# Side-chain replacements in a minibinder against a bacterial ribonuclease P protein

The target was the protein component of bacterial ribonuclease P.

Target sequence: MRNTYPKREKLKSKKRIERLFEEGRSVKSYPLRMVYLPEELSPETQDLRLQAQVGVSISKRNFKLAVHRNRIKRLMREAYRLNKGVIDTKGTTFVMLIIYTGREELTQHEVSKAMVKLLKRFNDAITPS

Starting binder: DEEFEFEFDEKEMMGSEEFQRLFRMYLEYYGLNLEEMSEDEYEEAVLFTIAVIFLLKAMENEQ

This is the structural model for those sequences.
Amino acid sequence: MRNTYPKREKLKSKKRIERLFEEGRSVKSYPLRMVYLPEELSPETQDLRLQAQVGVSISKRNFKLAVHRNRIKRLMREAYRLNKGVIDTKGTTFVMLIIYTGREELTQHEVSKAMVKLLKRFNDAITPS
Amino acid sequence: DEEFEFEFDEKEMMGSEEFQRLFRMYLEYYGLNLEEMSEDEYEEAVLFTIAVIFLLKAMENEQ
């Protein structure tokens, strides 16, 4: 009766999942949504100024052609790089998953404006009141 | 900052056992009733569940 691997994995997985629900937060600024979670820094990230691990993502449902999805992901990465200076995580590293939820491919300028608003909302959300 | 990318198909994800388990856990955790959810609540639950799946995969690589 000692099957510890499945039990321990299920309990660990359930606790991790409930922690993600409890600690995970989202902010949005059309066409962007971000889900984020705080994370401890690893030794490999002790280099300067690592505030975030950032994933950009897009649904295949809204954009069937890979060339369009790849361009949108590139726009999101560029918008993040240009505007990440607005956030201050105060020494906490976050994992941030940014999802493009729009149905139309917006311009670089439009994506950048949404990114600024998104990042400011993230910054406000992680600041204790 | 470290950057990564991913893509997803909502239909394929929503058909998976992993999504269905996590989505059910989300509804139970927040006390949500699928039959009474607004469109906005439903979309948030779906997208959050998808995000959790990818966060869990990213965190597994730390083991």

All structures and binding changes reported here were predicted by computer, and none was measured experimentally.

## The helical face

The first candidate carried M59Y in binder helix 3, where Met59 lay against target Leu37. Under M59Y, predicted affinity held steady, and the starting design remained the template. Tyr59 rested on target Arg16 instead, apparently trading one contact for another of similar value.

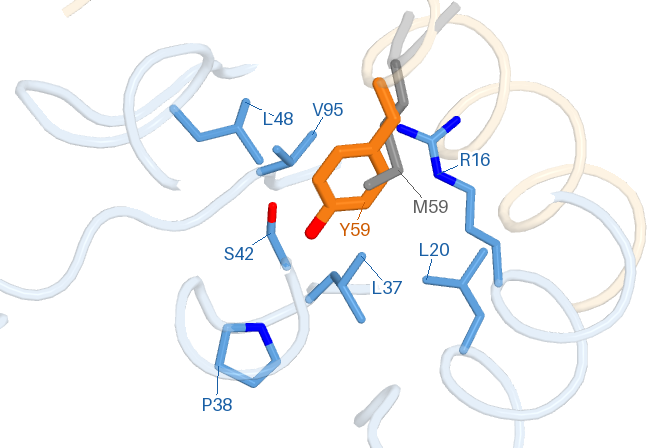
M59Y near target Arg16 and Leu37, with the old side chain in gray, the new one in orange and target residues in blue. Each close-up shows one of several predicted models, with close polar atoms joined by dashes; a bond that most other predictions lack is treated as absent in the text.

The next candidate combined Y26F in helix 2 with L55M in helix 3. Binder Tyr26 had touched target Phe21, and Leu55 had touched target Val95 and Leu97. Given these replacements, the model expected essentially unaltered binding, and neither was kept. Phe26 still met target Phe21, while Met55 additionally reached target Val35, Tyr36 and Leu37. Both sites stayed hydrophobic, which may explain the tolerance.

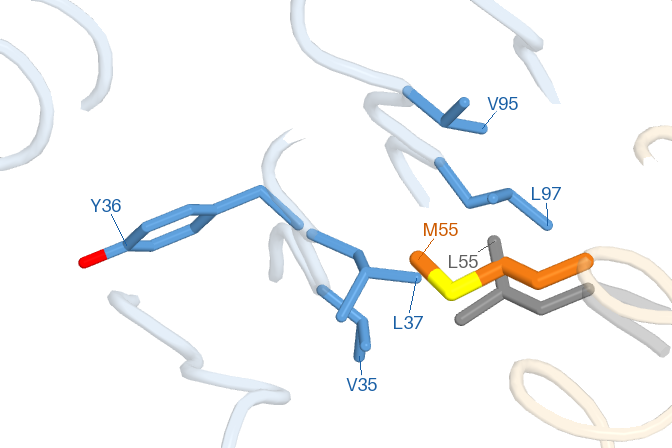
L55M among target Val35, Tyr36, Leu37, Val95 and Leu97.

## The N-terminal segment and helix 3

E3N altered the binder's N-terminal loop, where Glu3 formed a salt bridge with target Arg81. Predicted affinity following E3N turned out higher, and this candidate became the template. Asn3 only grazed target Val54, but binder Phe4, Phe48 and Phe54 picked up target Val95, Arg25 and Leu97, respectively. A small shift in fit may have outweighed the loss of the salt bridge and of some hydrogen bonds from binder Asp1, although the local contacts did not explain the gain.

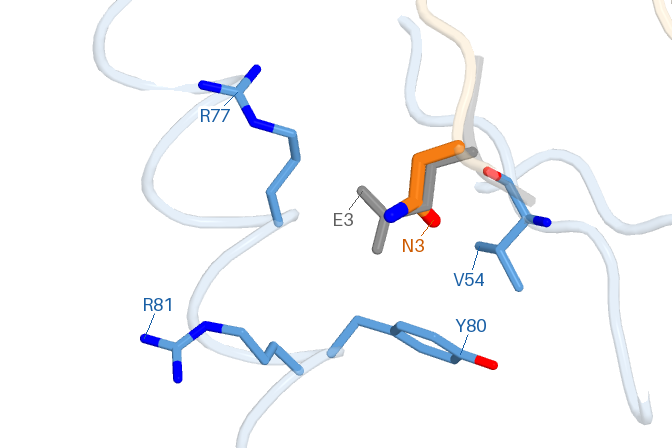
E3N beside target Val54, Arg77, Tyr80 and Arg81.

M59Y was then made on this template, in which binder Met59 contacted target Val95. The variant was predicted to bind the target worse and was discarded. Tyr59 lay against target Pro43, away from Val95, suggesting that the rigid ring could not occupy the methionine's place.

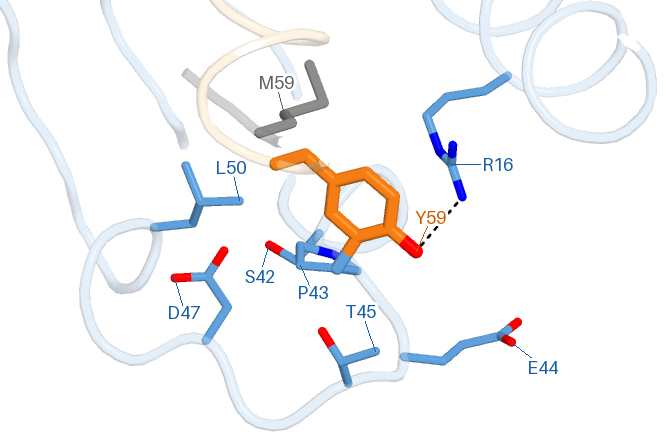
M59Y with target Arg16, Ser42, Pro43 and Leu50.

Another candidate paired E2V with F6Y. Binder Glu2 had only brushed target Gln53 and Val54, while Phe6, in the binder's strand, made backbone hydrogen bonds to target Val56 and Ile58. Built from the template, this variant was the stronger predicted binder and succeeded it. Val2 nestled against target Gly55, Val56, Arg77 and Tyr80, binder Asn3 gained hydrogen bonds to the backbone of target Val54, and Tyr6 preserved the strand pairing. Nonpolar packing that secured the end of the strand was a plausible cause, but neither replacement was tested alone.

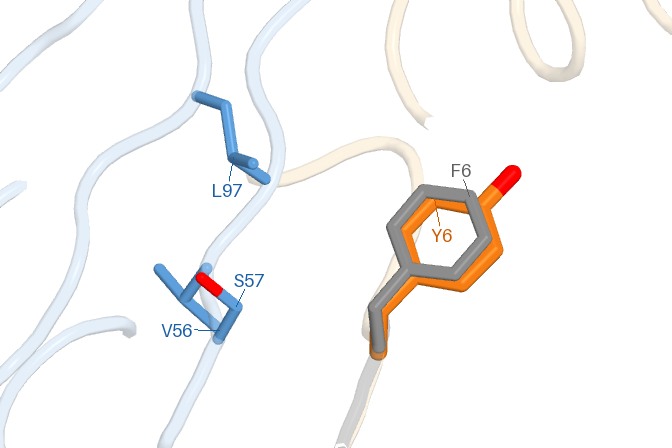
F6Y next to target Val56, Ser57 and Leu97.

E7D shortened an acidic side chain on the binder's strand that touched target Ile58 and formed salt bridges with target Arg69 and Lys73. Under E7D, computed affinity stayed about level, and the template was retained. Asp7 kept both salt bridges and leaned on target Lys60, so charge probably mattered more than length.

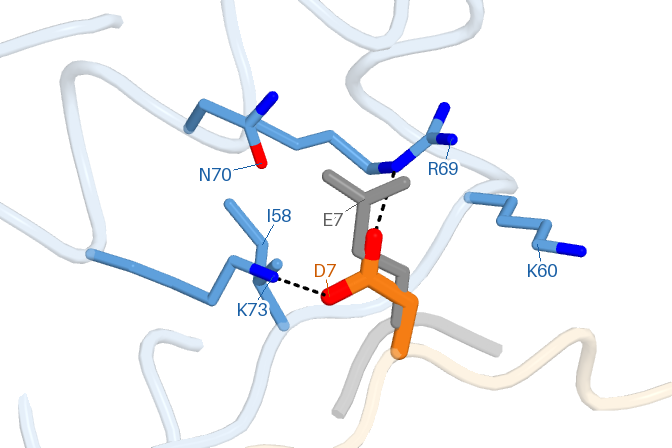
E7D facing target Ile58, Lys60, Arg69 and Lys73.

## The helices and the hydrophobic surface beneath them

Y29M replaced a helix 2 tyrosine that rested on target Glu18 and Phe21. Given Y29M, the model expected improved binding, and the replacement entered the template. Met29 contacted target Phe21 and Glu22, while binder Leu22 and Val52 also met Phe21 and binder Met25 reached target Glu18. The slimmer, flexible side chain may have let the helices close around the target's aromatic ring.

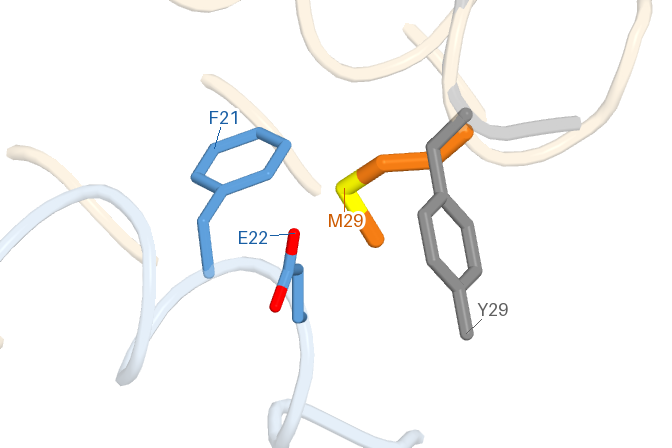
Y29M at target Phe21 and Glu22, with the old binder superimposed on the new pose.

K11E and M59Y were introduced together. Binder Lys11, in helix 1, had no persistent target contact, and Met59 lay against target Glu39 and Val95. Predicted affinity following the pair turned out lower, so both were dropped. Glu11 likewise made no lasting contact, and Tyr59 moved to target Leu50. The earlier loss with M59Y alone pointed to the tyrosine, though an effect of the charge reversal could not be excluded.

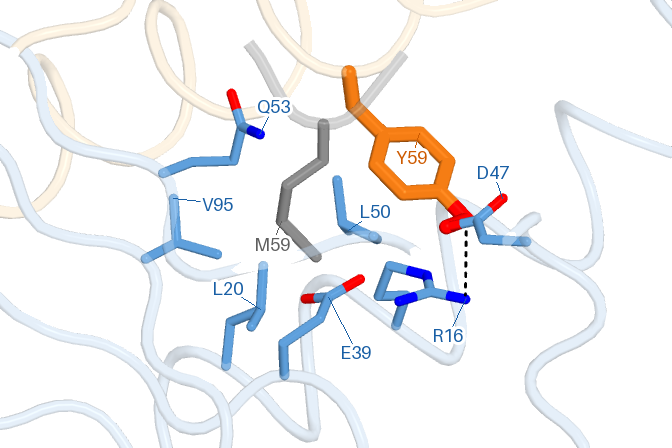
M59Y amid target Glu39, Leu50 and Val95.

The following candidate carried V52A and L55I in helix 3. Binder Val52 had touched target Phe21, and Leu55 had spanned target Val35 to Leu37 and Val95 to Leu97. The variant was predicted to bind worse and was not adopted. Ala52 touched target Leu20 and Phe21, while Ile55 retained only target Val35, Val95 and Leu97. Either the smaller alanine or the β-branched isoleucine could have loosened the packing.

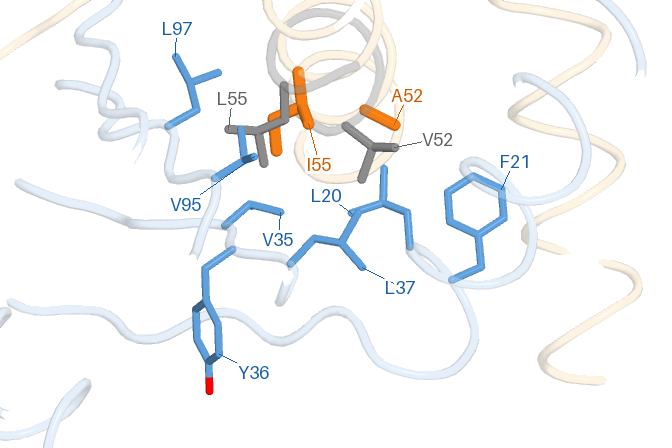
L55I and V52A over target Leu20, Phe21, Val35, Leu37, Val95 and Leu97.

F48W enlarged a helix 3 ring that sat on target Phe21, Gly24, Arg25 and Val35. Compared with the template, this variant was the weaker predicted binder and was set aside. Trp48 lost target Phe21, and binder Phe4, Leu22 and Leu55 each lost a hydrophobic contact. The larger indole probably disturbed the fit of its neighbors.

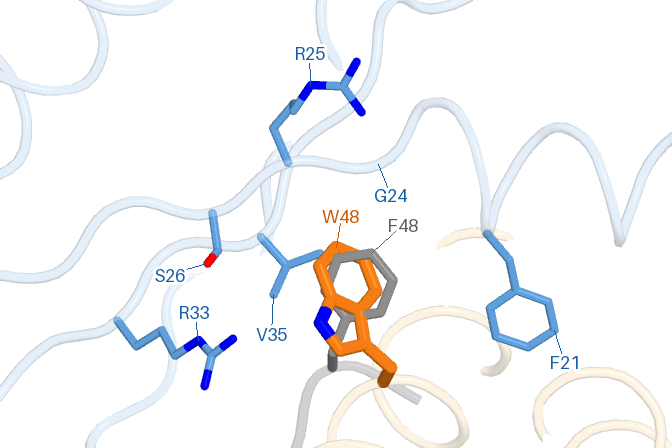
F48W against target Phe21, Gly24, Arg25 and Val35.

L55E placed a carboxylate where binder Leu55 covered the target strands around Leu37 and Val95. Under L55E, predicted affinity fell steeply, and the template stood. Glu55 gave up that whole patch, touched target Leu20 and came close to the like charge of target Glu39. Binder Phe4 also lost target Val95 and Leu97. The cost of desolvating a charge on a nonpolar surface, together with repulsion, likely accounted for the large drop.

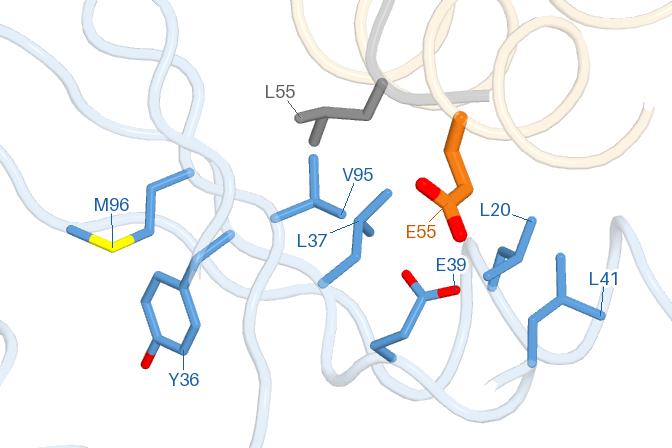
L55E near target Leu20, Leu37, Glu39 and Val95.

A51G removed the helix 3 methyl group that touched target Val35. Given A51G, the model expected much the same binding, and Ala51 stayed. Gly51 made only marginal contact with target Val35 and Leu97, suggesting that the methyl contributed little.

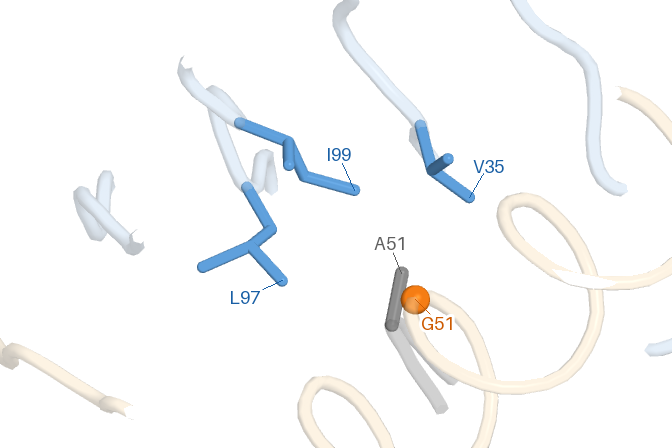
A51G opposite target Val35, Leu97 and Ile99.

V52A was next combined with M59Y, changing the binder residues that touched target Phe21 (Val52) and target Glu39 and Val95 (Met59). Computed affinity following these replacements turned out lower, and neither was carried forward. Ala52 met target Ile17 and Phe21, while Tyr59 hydrogen-bonded to target Glu9 and lay against target Lys12 and Arg16. These new contacts apparently did not make up for the loss of target Val95 by both position 59 and binder Phe4, although the share of each replacement was unresolved.

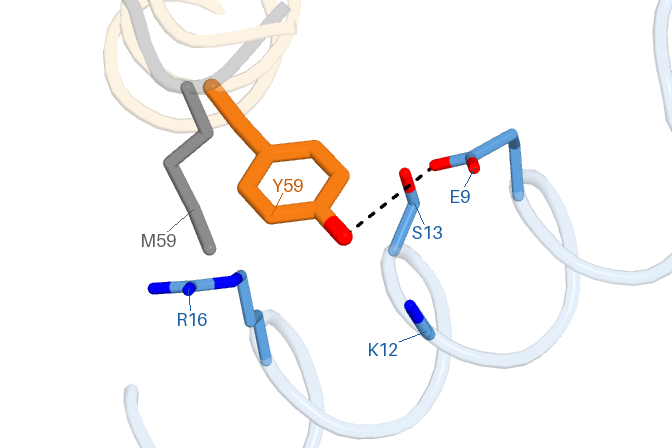
M59Y with target Glu9, Lys12 and Arg16, the old binder being superimposed on the new pose.

## The polar margins and helix 3

E62Q neutralized a residue near the binder's C terminus that sat close to the like-charged target Glu39 and hydrogen-bonded to target Gln53. The variant was predicted to bind about as well, leaving the template unchanged. Gln62 still touched target Gln53 but lacked the hydrogen bond, a loss that may have offset any relief of repulsion.

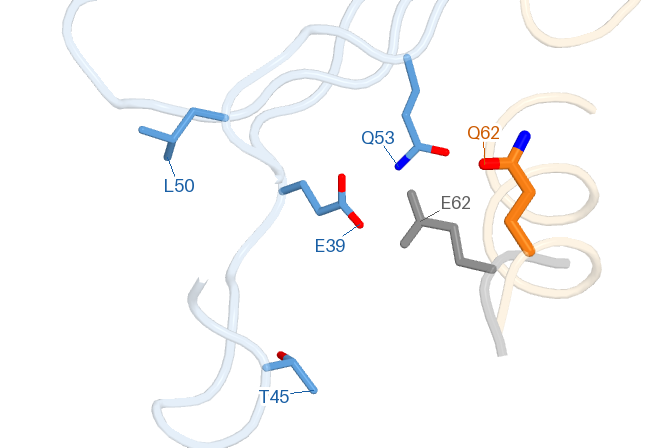
E62Q between target Glu39 and Gln53.

Another candidate joined E7D with V52A. Binder Glu7 had formed salt bridges with target Arg69 and Lys73, and Val52 had rested on target Phe21. Derived from the template, this variant was the weaker predicted binder and was not kept. Asp7 preserved both salt bridges, and Ala52 touched target Leu20 and Phe21. Because E7D alone had been neutral on an earlier template, reduced hydrophobic bulk at position 52 was the likelier cause.

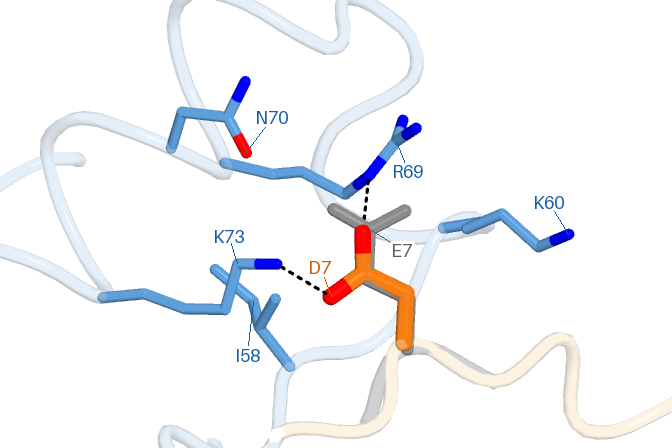
E7D alongside target Lys60, Arg69 and Lys73.

M59F put a ring without a hydroxyl in place of binder Met59, which contacted target Glu39 and Val95. Under M59F, predicted affinity went down, and the methionine was retained. Phe59 kept target Val95 but lost Glu39. Together with the tyrosine variants, this suggested that the site had come to suit a flexible chain better than a ring, although tyrosine had been tolerated in the starting design.

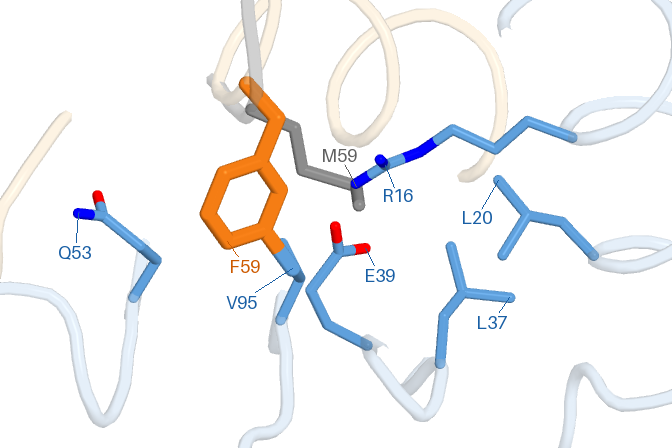
M59F near target Leu37, Glu39 and Val95.

## The resulting design and the target's preferences

The best design carried E2V, E3N, F6Y and Y29M. Its predicted binding was far better than that of the starting design, and its interface was modelled with confidence.

Best binder: DVNFEYEFDEKEMMGSEEFQRLFRMYLEMYGLNLEEMSEDEYEEAVLFTIAVIFLLKAMENEQ

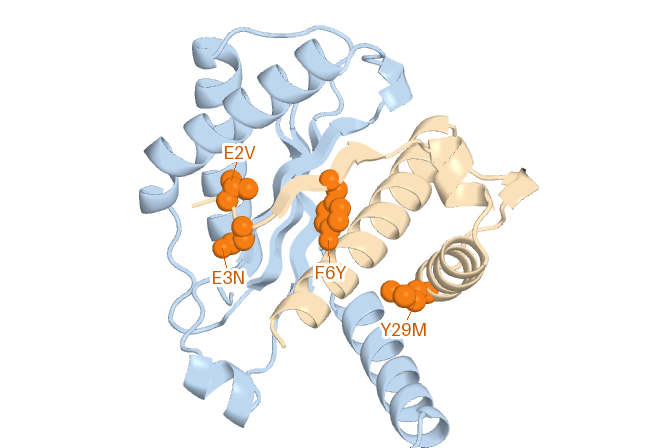
The whole final complex, with the target in pale blue, the binder in pale orange and the side chains that differ from the start as orange spheres.

The predictions favored a binder whose residues 3 to 8 paired through their backbone with target Val54 to Lys60, with Phe4 and Phe8 resting on the target's sheet. Binder Glu5 and Glu7 met the target's basic Arg69, Lys73 and Arg77, and aspartate also served at position 7. Acid was not preferred everywhere, however: neutral Asn3 was favored, as was Val2 in combination with Tyr6.

On the helical face, the predictions favored closely fitted hydrophobic side chains. Binder Leu22, Met25, Tyr26, Met29, Phe48 and Val52 surrounded target Phe21, while binder Leu55 and Met59 covered the patch around target Val95. Methionine at 55 was tolerated alongside Y26F, as were glycine at 51 and glutamine at 62. The models argued most strongly against an acid at 55, and also against tryptophan at 48 and, once Asn3 was present, aromatic rings at 59. Alanine at 52 and isoleucine at 55 appeared only in weaker predicted binders, though neither was tested alone.